A minibinder against an RCK N-terminal domain-containing protein

How does a small protein hold on to an exposed strand where acidic side chains sit among aromatic ones? Carboxylates are costly to strip of water, rings tend to favor being covered, and the strand's backbone offers hydrogen bonds only to a well-aligned partner. That was the problem posed by this site on an RCK N-terminal domain-containing protein from Candidatus Dojkabacteria. Every structure and every verdict on binding here came from computation, not from experiment.

The target sequence, possibly one domain of the protein, was: MVIKLENNNVSIKGKDVSVLIVTTGSTARKFADDIILSGKRVEVSESSFLVANPGEYEIKDVFVYALDTNESDEANIFSVLLEDVQVVYLNADTSEIDKSIVGQIGEDHILIMDFADDKNLDKRLKLVSDFDPAVFIPVTQDDTLAKKIANELGTDLPERESKLKYSDTDFTDDEQSMAIALLSK

The starting binder, 69 residues long, was: GLYLNVTVIDRKTKKVVKQRFEITDFSLSRLELRELAKEYMIENGMIPDDTSNLVIIGHYTYEDDDDEQ

In the starting model, the binder's third strand paired with the target's strand, Ile56 and Gly58 making backbone hydrogen bonds to target Glu58 and Glu56, respectively. Binder Val55 lay against target Phe49 and Ile59, and binder Ile57 against target Tyr57. The binder's first helix presented Arg30, Arg34, Glu35 and Lys38 to the two target glutamates, while its Arg11 hydrogen-bonded to the backbone of a target loop. Each variant carried one change to the binder and was compared with the incumbent, the best design up to that point.

Variant 1. The opening change was arginine 34 to glutamine, in the first helix. The arginine had formed a salt bridge with target Glu56 and rested against target Phe63. The predicted effect was neutral, and the starting design remained the incumbent. Glutamine only grazed target Glu56, Tyr57 and Glu58. Since both earlier contacts went at no evident cost, this salt bridge was probably contributing little overall.

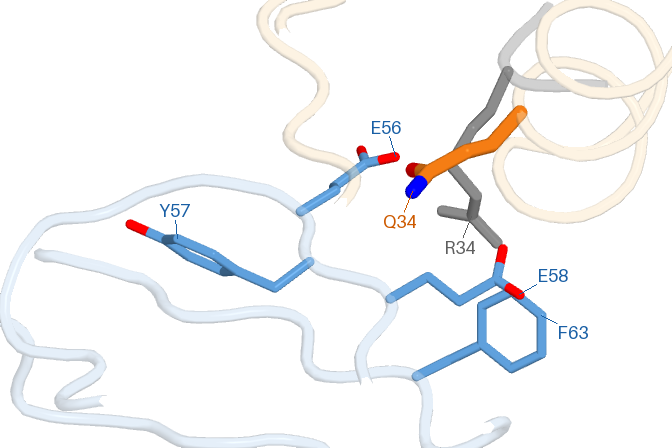
Arginine 34 to glutamine beside target Glu56, Tyr57, Glu58 and Phe63, with the old side chain in gray, the new one in orange and target residues in blue. Here and below, any dashes link polar atoms that lie close in one sampled model; a bond that most other predictions lack is treated as absent in the text.

Variant 2. One helical turn along, the change was lysine 38 to glutamate, removing a salt bridge with target Glu58. Here the predicted effect was negative, and the variant was dropped. The new carboxylate sat close to that of target Glu58, so attraction had presumably become repulsion. Elsewhere, binder Arg30 lost its packing against target Glu56, and binder Glu35 was no longer near target Glu58.

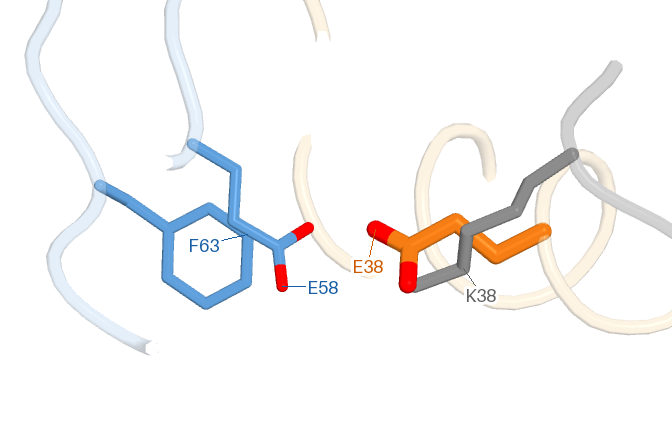
Lysine 38 to glutamate, shown with target Glu58 and Phe63.

Variant 3. Next came arginine 30 to tyrosine, in the same helix. This arginine had lain against target Glu56 and Tyr65 and formed a salt bridge with the glutamate. The change had a negative predicted effect and was not kept. The binder could no longer be placed on the target with confidence, so no new contacts could be read. Loss of the positive charge was a plausible cause, although a poor fit of the ring could not be excluded.

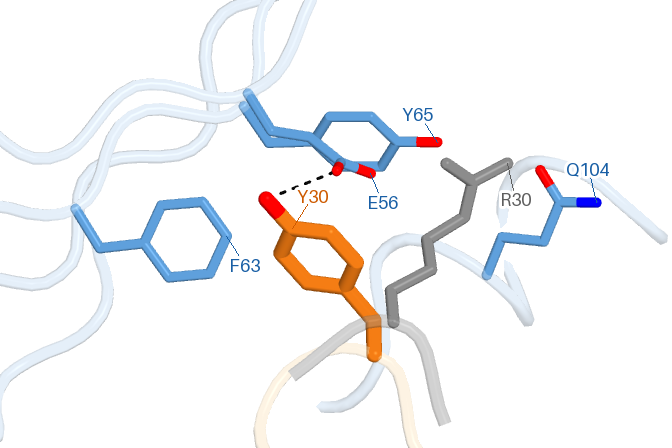
Arginine 30 to tyrosine, shown with target Glu56, Phe63, Tyr65 and Gln104.

Variant 4. In the binder's first strand, the change was isoleucine 9 to arginine. The isoleucine had only brushed target Phe49. The predicted effect was negative, leaving the incumbent in place. Again the modelled placement was unreliable. So faint an original contact did not explain the result; perhaps the branched, nonpolar isoleucine supported the binder's own fold in a way arginine could not.

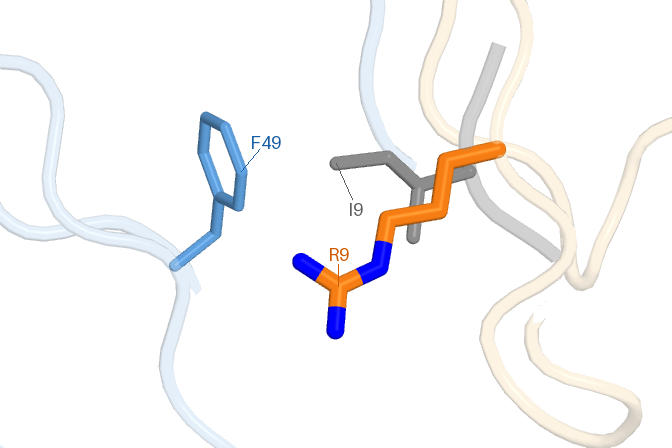
Isoleucine 9 to arginine, shown with target Phe49.

Variant 5. Back in the helix, arginine 30 to leucine replaced the residue that lay on target Tyr65 and paired with target Glu56. For this change the predicted effect was negative, and the arginine stayed. Leucine still touched target Tyr65 but had no contact with the glutamate. Together with the tyrosine result, this suggested that nonpolar surface was not enough here, and that arginine's charge and reach mattered.

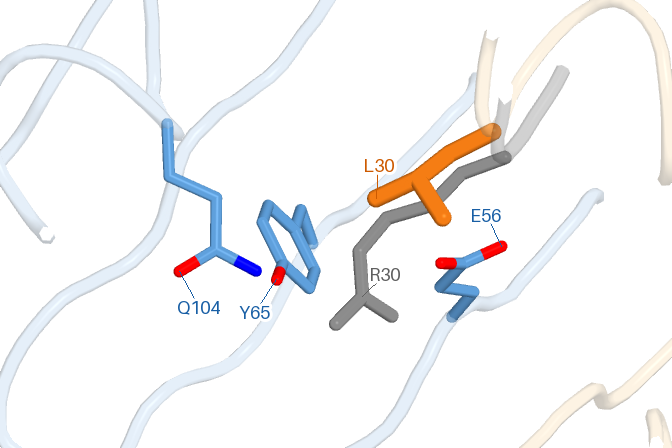
Arginine 30 to leucine, shown with target Glu56, Tyr65 and Gln104.

Variant 6. In the binder's third strand, the change was tyrosine 60 to valine. The ring had rested against target Glu56. A negative predicted effect ruled this variant out. Valine scarcely reached the glutamate, and binder Arg34 lost its salt bridge to that same residue. The larger ring may have covered target Glu56 and helped hold it in position for its partners.

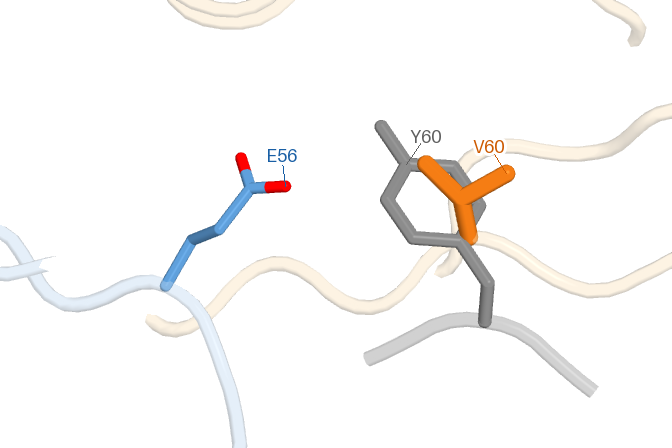
Tyrosine 60 to valine, shown with target Glu56.

Variant 7. Leucine 31 to arginine altered a helix position that had made no persistent contact with the target. The predicted effect was positive, and this variant became the incumbent. The arginine made only glancing contact with target Leu81, too little to explain the gain. An added positive charge near an acidic surface may have helped, as may replacing an apparently unused nonpolar side chain.

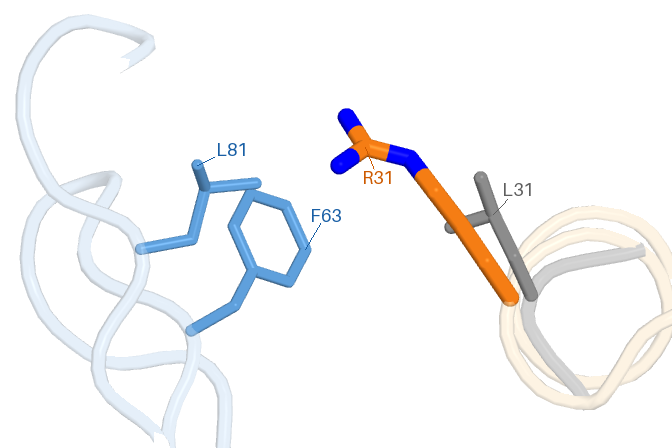
Leucine 31 to arginine, shown with target Phe63 and Leu81.

Variant 8. With Arg31 now in the binder, the next change was arginine 34 to phenylalanine. In this incumbent, the old side chain formed salt bridges with target Glu56 and Glu58 and leaned on target Phe63. The change had a positive predicted effect and was carried forward. The ring lay against all the same target residues. Binder Arg30 gained a hydrogen bond to target Tyr65 and binder Lys38 gained packing against target Glu58, while binder Ile56 lost its own packing there. Glutamine had already suggested that the charge was dispensable; phenylalanine probably went further by covering the neighboring aromatic ring and the carbon stems of the glutamates.

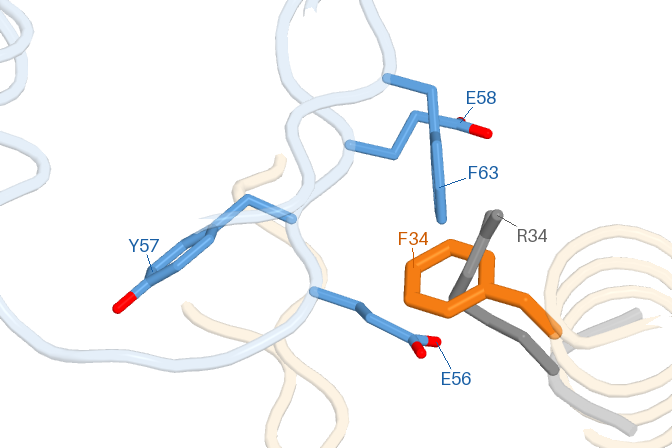
Arginine 34 to phenylalanine, shown with target Glu56, Tyr57, Glu58 and Phe63.

Variant 9. Isoleucine 56 to valine trimmed a residue in the binder's third strand whose backbone hydrogen-bonded to that of target Glu58. Its predicted effect was negative, so the isoleucine was retained. The backbone bond survived, and the contacts offered no explanation. The missing carbon might have mattered for packing within the binder.

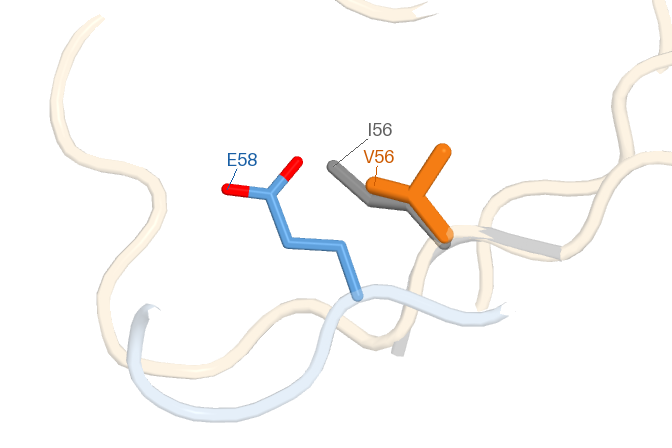
Isoleucine 56 to valine, shown with target Glu58.

Variant 10. Glutamate 35 to arginine reversed a charge on the helix that had sat near the like charge of target Glu58. The predicted effect was neutral, and the incumbent stood. Arginine found no lasting partner on the target, although binder Phe34 picked up a contact with target Tyr57. The apparent repulsion had probably been mild, perhaps softened by water and the nearby binder Lys38.

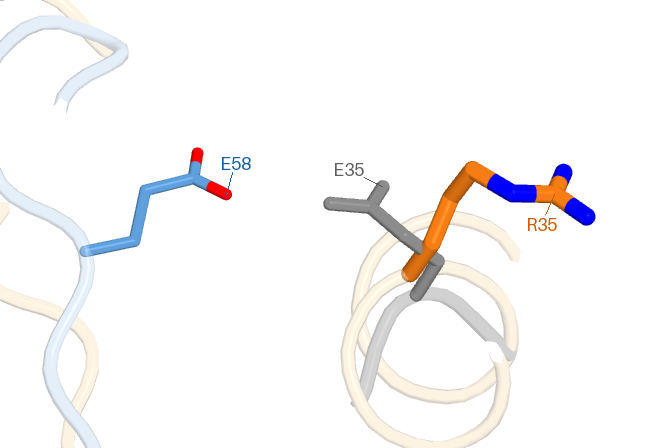
Glutamate 35 to arginine, shown with target Glu58.

Variant 11. Lysine 38 to glutamine exchanged a residue that by now both lay against target Glu58 and formed a salt bridge with it. The predicted effect came out negative, and the lysine stayed. Glutamine hydrogen-bonded to the same glutamate; binder Phe34 gained contact with target Tyr57, and binder Glu35 no longer sat near target Glu58. With both an acidic and a neutral replacement faring worse, the positive charge seemed to be what counted.

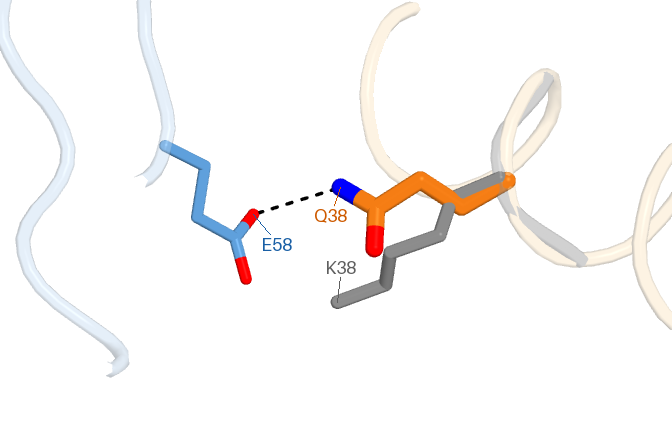
Lysine 38 to glutamine, shown with target Glu58.

Variant 12. In the binder's third strand, the change was histidine 59 to lysine. The histidine had made no consistent contact with the target. This time the predicted effect was positive, giving a new incumbent. Lysine only skimmed target Asn53, Pro54, Gly55 and Tyr57, with no salt bridge, so the contacts left the gain largely unexplained. Longer-range attraction to the acidic target was one possibility.

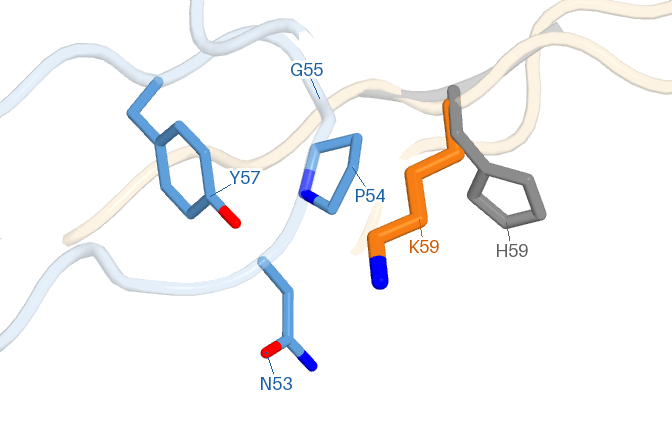
Histidine 59 to lysine, shown with target Asn53, Pro54, Gly55 and Tyr57.

Variant 13. Lysine 15 to glutamate reversed a charge in the binder's second strand, where the lysine had not engaged the target. The predicted effect was neutral, and the change was not adopted. The glutamate did not engage it either, suggesting that charge mattered little this far from the interface.

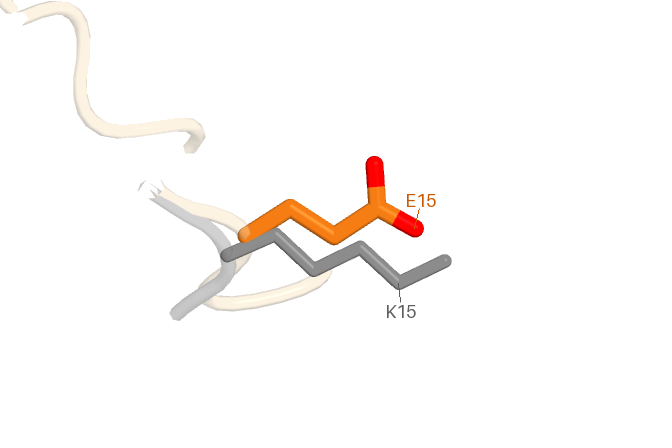
Lysine 15 to glutamate, with no target residue close enough to draw.

Variant 14. Aspartate 65 to alanine removed a charge from the binder's acidic tail, at a position with no regular target contact. With a neutral predicted effect, the incumbent was unchanged. Alanine also stayed clear of the target. Simply making the binder less negative was apparently not enough.

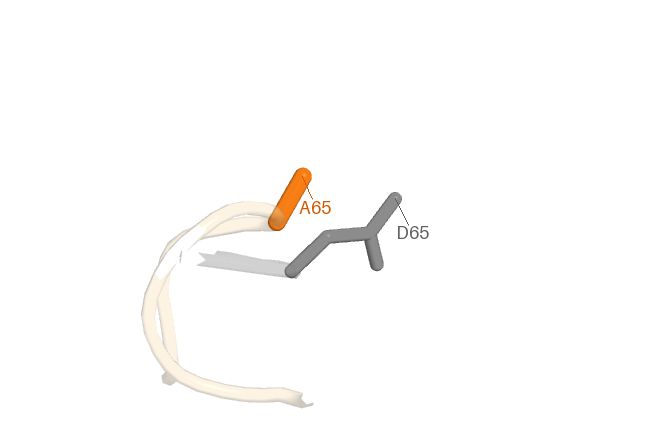
Aspartate 65 to alanine, with no target residue close enough to draw.

Variant 15. Leucine 54 to glutamine put a polar group into the binder's third strand, where leucine had lightly touched target Glu58, Ile59 and Lys60. The predicted effect was negative, and the leucine was kept. Glutamine made the same faint contacts, so the interface did not reveal the cause. Leucine may have helped anchor the pairing strand to the binder's core.

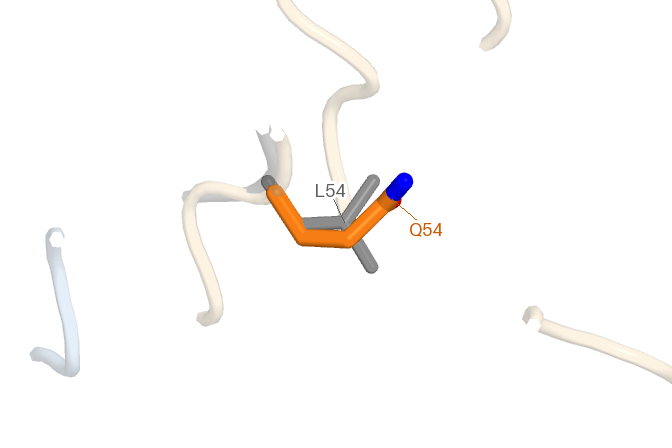
Leucine 54 to glutamine, with no target residue close enough to draw.

The best design overall was variant 12, combining leucine 31 to arginine, arginine 34 to phenylalanine and histidine 59 to lysine. It was predicted to bind far better than the start, with a confidently modelled interface in which binder Arg31 rested against target Leu81.

Its sequence was: GLYLNVTVIDRKTKKVVKQRFEITDFSLSRRELFELAKEYMIENGMIPDDTSNLVIIGKYTYEDDDDEQ

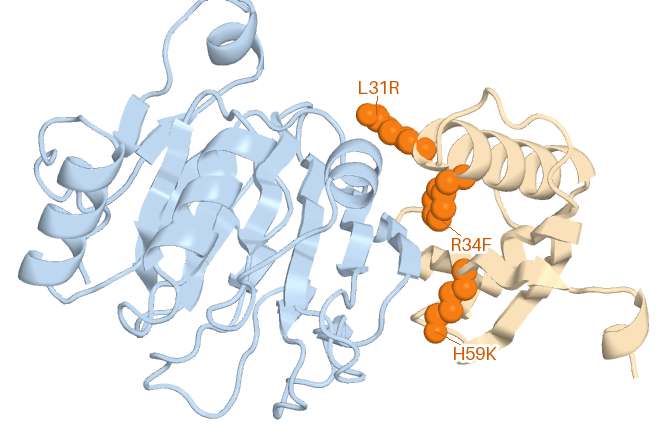
The whole final complex, with the target in pale blue, the binder in pale orange and the side chains that differ from the start as orange spheres.

What, then, did this target want? The favored models paired binder Ile56 and Gly58 with the backbone of target Glu58 and Glu56, with nonpolar Val55 and Ile57 covering target Phe49, Ile59 and Tyr57, and Arg11 bonding to the backbone of target Ser47. Of these binder positions, only 56 was varied. On the helix, the predictions favored a positive partner for each target glutamate, Arg30 for Glu56 and Lys38 for Glu58, with an aromatic ring between them at position 34, against target Phe63. They also favored arginine at binder position 31 and lysine at 59, for less clear reasons, while the charge changes at 15, 35 and 65 made no evident difference. They disfavored giving up the positive charge at binder positions 30 or 38, shrinking Ile56 or Tyr60, and putting polar or charged side chains in place of Ile9 or Leu54.